# Mutations at the interface of a minibinder with Clostridium dUTP diphosphatase

The surface covered by this 76-residue minibinder comprised several strands of Clostridium dUTP diphosphatase and their connecting loops. It presented exposed backbone, hydrophobic side chains and a group of basic residues.

Target sequence: MKNLTLKIKMMDKNLTKIGGDILGEWYDLRCSDLISLNGQDIGISKMFERTKIKYKKGDILQLGLGIATELPEGYEAVINPRSSTFKNYGFLLTNSQGVIDCTYRGQWMAMVYCTRDGEISYNDRFLQFRIQKQQPLINIEFVDELSQTKRGEGGYGSTGVK

Starting binder sequence: GYDVNDPSWEKVQVIEVKGETYYVVLKDGIATLLDADGEPLLEKQVPKNPTDEEFQKAVKIFKFLQKDYLVPEKKN

A model of the two together, with the target as the first chain:
Amino acid sequence: MKNLTLKIKMMDKNLTKIGGDILGEWYDLRCSDLISLNGQDIGISKMFERTKIKYKKGDILQLGLGIATELPEGYEAVINPRSSTFKNYGFLLTNSQGVIDCTYRGQWMAMVYCTRDGEISYNDRFLQFRIQKQQPLINIEFVDELSQTKRGEGGYGSTGVK
Amino acid sequence: GYDVNDPSWEKVQVIEVKGETYYVVLKDGIATLLDADGEPLLEKQVPKNPTDEEFQKAVKIFKFLQKDYLVPEKKN
């Protein structure tokens, strides 16, 4: 079996390299830059390692993740919060889940809604990603009836609770 | 750290935010926010040879961020 190659450009060379501190299925993503704030372009080009962003409840932050990639053909990247992201930062991703298509070569970014006051430091891990195959080509057929199954239009407990 | 007295800076401006001193320095199309000890916090690209207005726009952004959105590193 041939392993896939993911080419990563560390646009911010001071970040911990992708995969350097991960042995699991997902790779951590780190805070590199503040791109926009509440819909306004801030235009910061570098955030230094001691910098800590203090935000308020209701803020919307667009954070740069400091990398760009060349995904293998037919694959996409999926970006989610880590299990600790809400506890540590109070962030919700504004798009619920990020998707990076295989042709995108720009910096990865994330837009988060701040549910409370908090802070995030440069190089903090606050998201994670994996790659996966794109949806295959799908033919769509509109029908008046669907085939029957045991589940069918069954109500409560149609598949059981075990 | 950066030396704010380095003669190679094209501009050096002292600013005060919440009673604390910071510097904004300009060189080669890059404006850099420094703390009182000359340690860099942020960079912002500006036009090369910016007008005073263009430079002050960057200064205003740095002051805004430092007032409400940046936390100095704690000494411990």

All structures and binding effects described here were predicted computationally, not measured.

In the starting model, binder Leu41 and Glu43, in strand 4, formed backbone hydrogen bonds with target Ser45, Lys46 and Phe48. Binder Tyr69 and Val71 paired similarly with target Lys54 and Lys52. The binder's helix placed Phe62, Phe64 and Leu65 against a hydrophobic patch formed by target Leu37, Ile42 and Ile44. Each trial mutated the current lead, initially this design, and was compared with it.

## 1. E39D/E43K

With E39D/E43K, the complex was predicted to remain about as stable as before. Shortening binder loop residue 39 removed its packing against target Arg50. Binder Lys43 lost the glutamate's contact with target Phe48 but kept the backbone bonds to Ser45 and Lys46. Such bonds do not require a particular side-chain charge, which may explain why the reversal was tolerated. Neither mutation was retained.

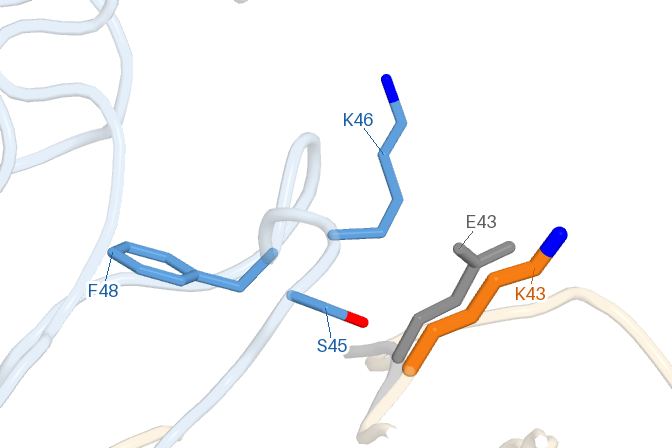
E43K beside target Ser45, Lys46 and Phe48, with the old side chain in gray, the new one in orange and target residues in blue. Throughout, dashed lines are the polar contacts of just the one model drawn; the text goes by what most predictions agree on, which may be fewer bonds.

## 2. Y2W/L65K

With Y2W/L65K, predicted binding weakened, and the pair was discarded. The variant could not be placed reliably on the target. Binder Tyr2 had only grazed target Phe48, whereas Leu65 in the helix had rested on target Ile42 and Ile44. The cost of burying a charge against two isoleucines made Lys65 the likelier cause, although it was not tested alone.

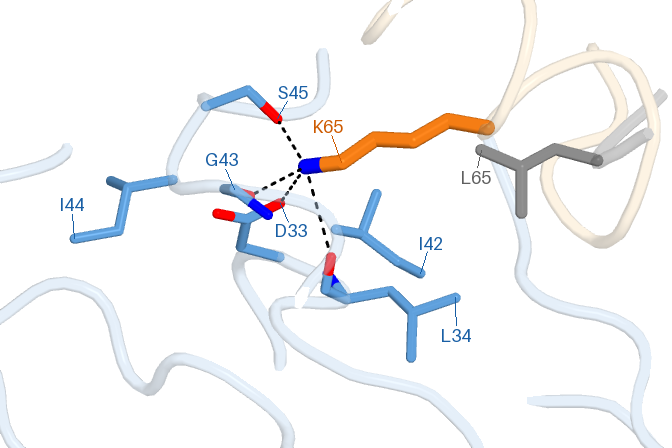
L65K with the surrounding target residues, including Leu34, Ile42 and Ile44.

## 3. P40D/L65M/Y69L

With P40D/L65M/Y69L installed, the design was predicted to be a far inferior binder and was dropped. No dependable bound arrangement emerged. All three binder positions had made contacts: Pro40 with target Phe48, Leu65 with target Ile42 and Ile44, and Tyr69 with target Leu37, Tyr55 and Asp59. A charge beside an aromatic ring, a more flexible helix side chain and the loss of the tyrosine could each have contributed.

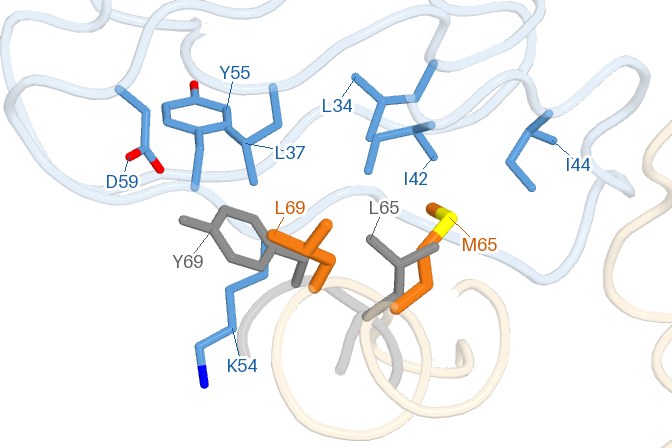
Y69L and L65M near target Leu37, Ile42, Ile44, Tyr55 and Asp59.

## 4. L41Q/E43W/I61L

The binder received L41Q/E43W/I61L, and the predicted outcome was a decline in binding. In strand 4, Gln41 and Trp43 lost their predecessors' backbone bonds and only brushed the target. Binder Leu42, Lys44 and Leu65 also lost contacts. Closer packing of helix residue Leu61 on target Ile42, and new contacts from binder Glu73 to target Thr51 and Ser121, apparently did not compensate for the loosened strand. The current lead was kept.

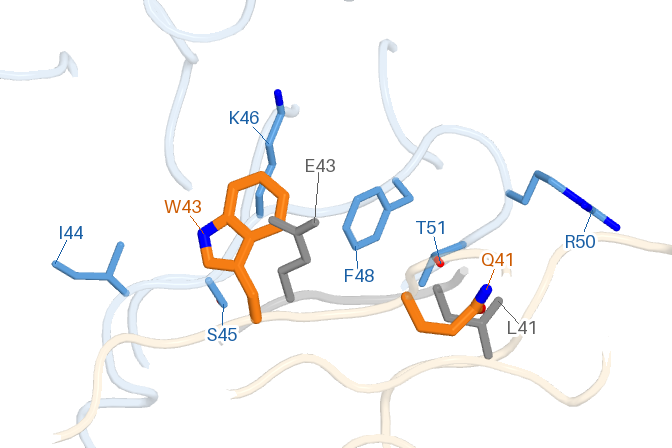
E43W and L41Q alongside target Ile44, Ser45, Lys46, Phe48 and Thr51.

## 5. S8N/A31V/V71E

Upon introduction of S8N/A31V/V71E, the complex was predicted to form about as readily. Binder positions 8 and 31 made no persistent target contact before or after. Glu71, in strand 5, preserved the valine's backbone bond to target Lys52 and its packing on Lys54, and added a salt bridge to the latter. Exposed ion pairs often barely repay the cost of displacing water, which may have applied here. The mutations were not carried forward.

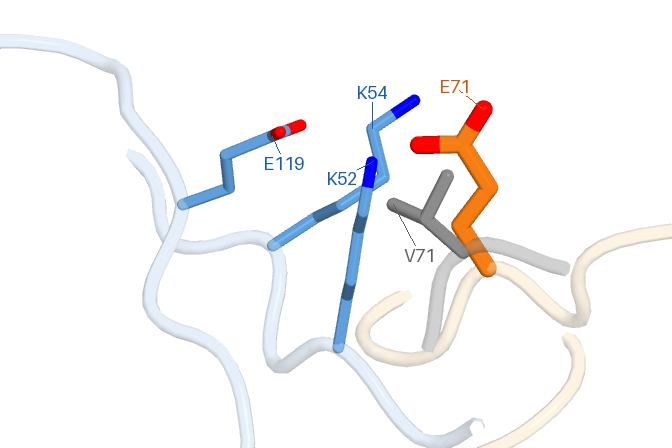
V71E with target Lys52, Lys54 and Glu119.

## 6. E39D/Q45L

In essence, E39D/Q45L left predicted binding where it was. Binder Asp39 again lacked the contact with target Arg50. In strand 4, Leu45 packed against target Ser45, which the glutamine had only skimmed. Either both changes were minor or they offset each other, and neither was adopted.

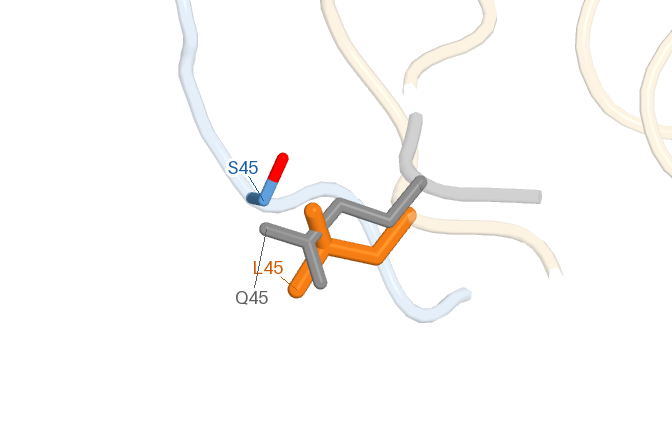
Q45L next to target Ser45.

## 7. Q45N/F64Y

After Q45N/F64Y, the modelled complex stayed about as strong, and the current lead stood. Binder Asn45 remained marginal to the interface. In the helix, Tyr64 kept the phenylalanine's contact with target Leu37 and also reached Ile42, but binder Tyr69 lost its packing on target Tyr55 and Asp59 and its hydrogen bond to Asp59. The gain at one aromatic residue may have balanced the loss at the other.

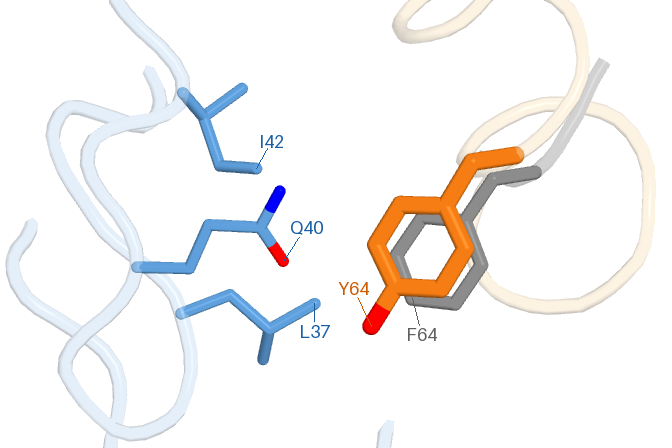
F64Y with target Leu37, Gln40 and Ile42.

## 8. L65Q/E73Q

With L65Q/E73Q, computed binding weakened. Binder Gln65 scarcely reached target Ile42 and no longer met Ile44, while binder Phe64 lost its contact with target Leu37. In the binder's tail, Gln73 kept the packing on target Arg50 and added backbone bonds to it, packing on Lys52 and a hydrogen bond to Ser121. A decline despite these gains suggested, as in trial 2, that a polar residue at position 65 suited the hydrophobic patch poorly. The pair was set aside.

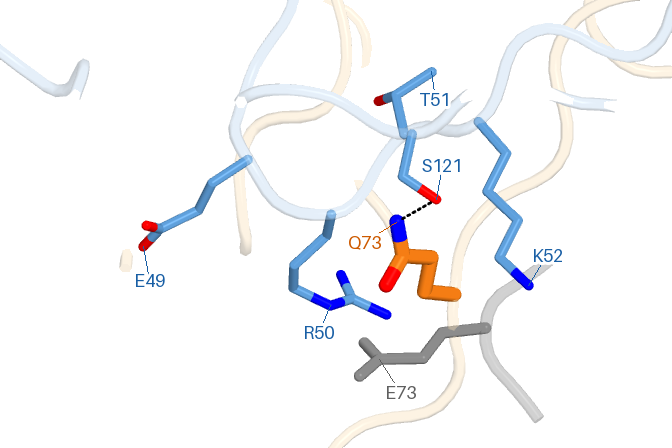
E73Q among target Arg50, Thr51, Lys52 and Ser121.

## 9. E43K/L65Y

With E43K/L65Y in place, the design was expected to be a much poorer binder and was rejected. Its placement on the target was too uncertain to assign contacts. Because E43K had been tolerated in trial 1, suspicion fell on binder Tyr65, whose rigid ring may not have fitted the space that leucine occupied against target Ile42 and Ile44.

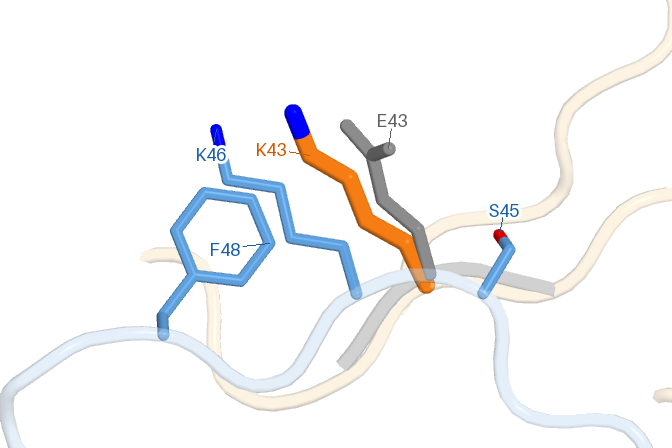
E43K, with the variant superimposed on the current lead's pose, near target Ser45, Lys46 and Phe48.

## 10. T32D/E43D/E73K

The mutations T32D/E43D/E73K were made, and the computed result was a decline in binding. No trustworthy pose was obtained, leaving the cause unresolved. Binder Thr32, in strand 3, had made no lasting target contact. Aspartate generally favors strands poorly and might have disturbed the fold there or the backbone pairing at position 43, while binder Lys73 might have been repelled by target Arg50, which the glutamate had contacted. None was kept.

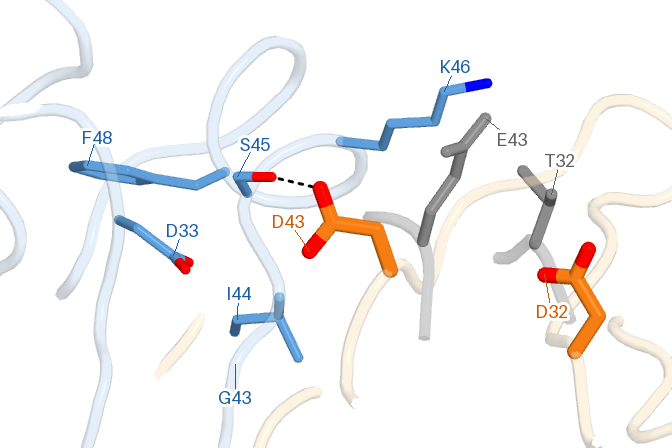
E43D and T32D with target Asp33, Ile44, Ser45, Lys46 and Phe48.

## 11. D68N/P72I

Upon introduction of D68N/P72I, the complex was predicted to form more readily, and this variant became the current lead. In the helix, Asn68 lightly touched target Lys54, as the aspartate had, and also Lys56. In strand 5, Ile72 packed against target Thr51, where proline had made no stable contact.

Isoleucine favors an extended backbone and may have helped the tail lie along the target, although the two mutations were not separated. In this design, binder Glu73 formed backbone bonds with target Arg50, which also formed a salt bridge with binder Asp35 and packed against binder Lys75.

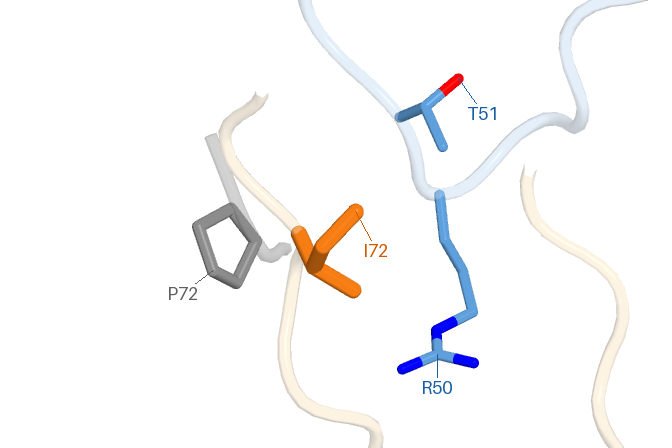
P72I beside target Arg50 and Thr51.

## 12. D35E/Y69L/E73D

Overall, D35E/Y69L/E73D pushed predicted binding downward and was not retained. Binder loop residue Glu35 preserved the salt bridge to target Arg50, binder Asp73 added one to target Lys52, and binder Ile72 gained packing on Arg50. At the helix end, Leu69 kept the backbone bond to target Lys54 and contact with Leu37, but lost the tyrosine's interactions with Tyr55 and Asp59. This was the most plausible cause, although a similar loss had been tolerated in trial 7, where the ring remained and binder Tyr64 added packing.

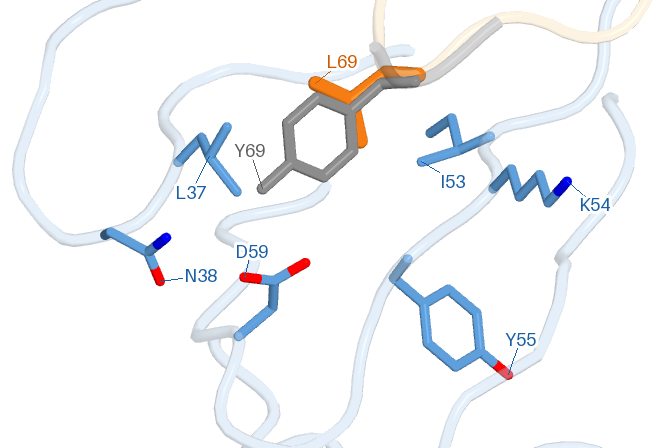
Y69L among target Leu37, Lys54, Tyr55 and Asp59.

## 13. E10K/Q56E/L70I

Following E10K/Q56E/L70I, the predicted strength of the complex was essentially unchanged. Binder positions 10 and 56 stayed out of regular contact with the target. In strand 5, Ile70 rested on target Thr51, whereas leucine had only grazed Lys52, and binder Ile72 gained contact with target Arg50. This extra packing brought no evident benefit, and the current lead remained.

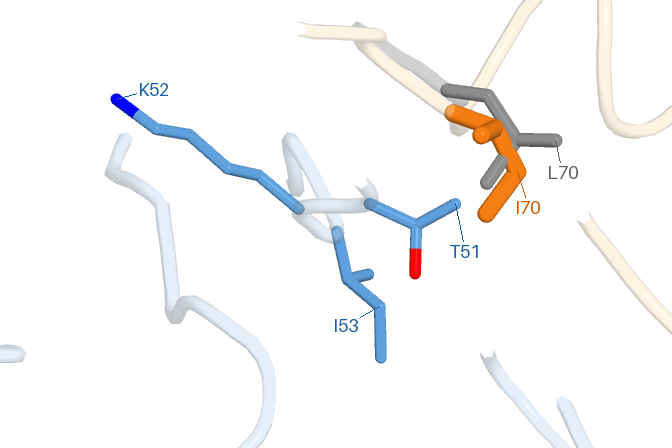
L70I with target Thr51, Lys52 and Ile53.

## 14. E43M/E73V/K75T

With E43M/E73V/K75T, modelled binding weakened, and the variant was discarded. Binder Met43 reproduced the glutamate's contacts. In the tail, Val73 kept its backbone pairing with target Arg50 but lost a further hydrogen bond to it, and Thr75 gave up the lysine's packing on the same arginine. A looser hold on Arg50 was thus a reasonable explanation, despite new packing between binder Val71 and target Lys52.

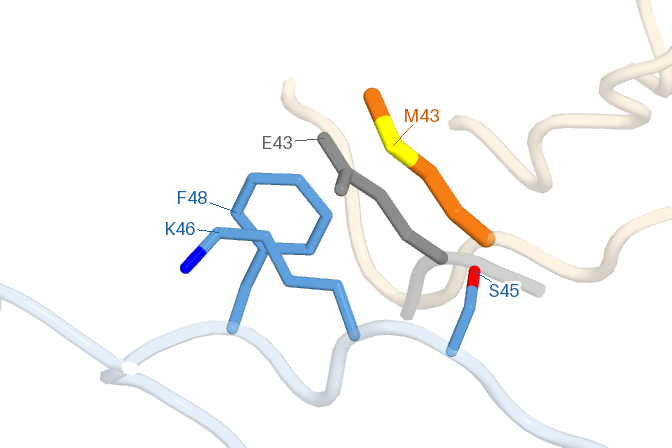
E43M beside target Ser45, Lys46 and Phe48.

## 15. Q45Y/E73N

With Q45Y/E73N installed, the design was predicted to be a roughly equivalent binder and was not adopted. Binder Tyr45 packed against target Ser45, like the leucine in trial 6, again without apparent advantage. Binder Asn73 kept the backbone bonds to target Arg50 while its packing shifted from Lys52 to Arg50, suggesting that a negative charge was not essential there.

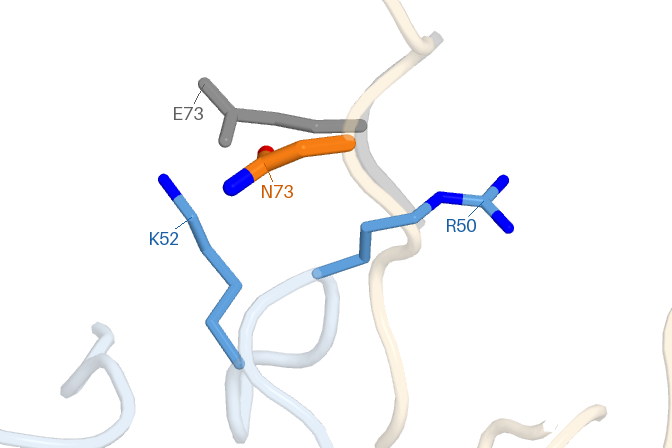
E73N with target Arg50 and Lys52.

## 16. V4I/Q66L/E73D

The binder received V4I/Q66L/E73D, and the predicted outcome was an improvement, so all three were carried forward. Binder positions 4 and 66 made no sustained target contact before or after. Asp73 retained the glutamate's interactions and added packing on target Arg50 and a salt bridge to Lys52. Binder Leu70 and Ile72 gained packing on target Thr51 and Arg50, respectively.

The shorter acid may have placed its charge better for Lys52. The same bridge had appeared in trial 12, where Y69L possibly masked a benefit. Indirect contributions from V4I and Q66L could not be excluded.

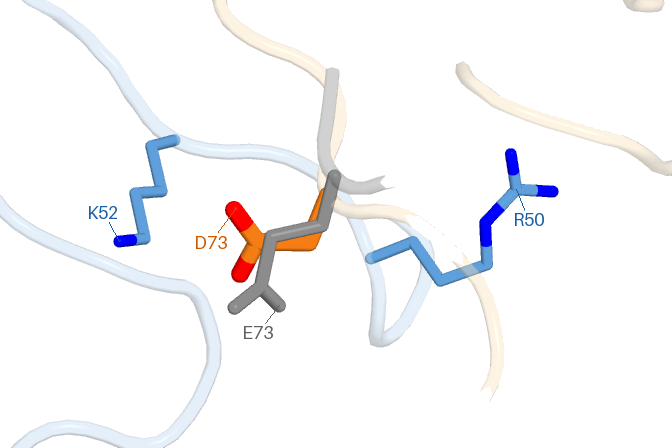
E73D with target Arg50 and Lys52.

## Final design and interface preferences

The best design overall came from trial 16 and carried V4I/Q66L/D68N/P72I/E73D. It was predicted to bind far better than the starting design, with a confidently modelled interface.

Final binder sequence: GYDINDPSWEKVQVIEVKGETYYVVLKDGIATLLDADGEPLLEKQVPKNPTDEEFQKAVKIFKFLLKNYLVIDKKN

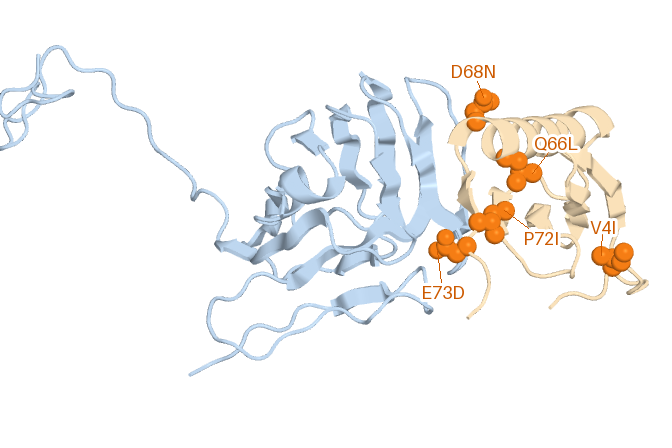
The whole final complex, with the target in pale blue, the binder in pale orange and side chains that differ from the start as orange spheres.

The predictions favored a binder that paired its backbone with two stretches of the target: binder positions 41 and 43 with target Ser45, Lys46 and Phe48, and positions 69, 71 and 73 with target Lys54, Lys52 and Arg50. Hydrophobic side chains at binder positions 42, 62, 64 and 65 covered target Leu37, Ile42 and Ile44, while a tyrosine at 69 reached target Tyr55 and Asp59. Around target Arg50 and Lys52, the favored combination was a strand-forming hydrophobic residue at 72, short acids at 35 and 73, and lysine at 75.

Because mutations were always combined, these preferences remained inferences. The predictions argued most consistently against replacing binder Leu65, since variants carrying lysine, methionine, glutamine or tyrosine there all fared worse. They also disfavored leucine at 69, loss of the strand 4 backbone pairing and a looser hold on target Arg50.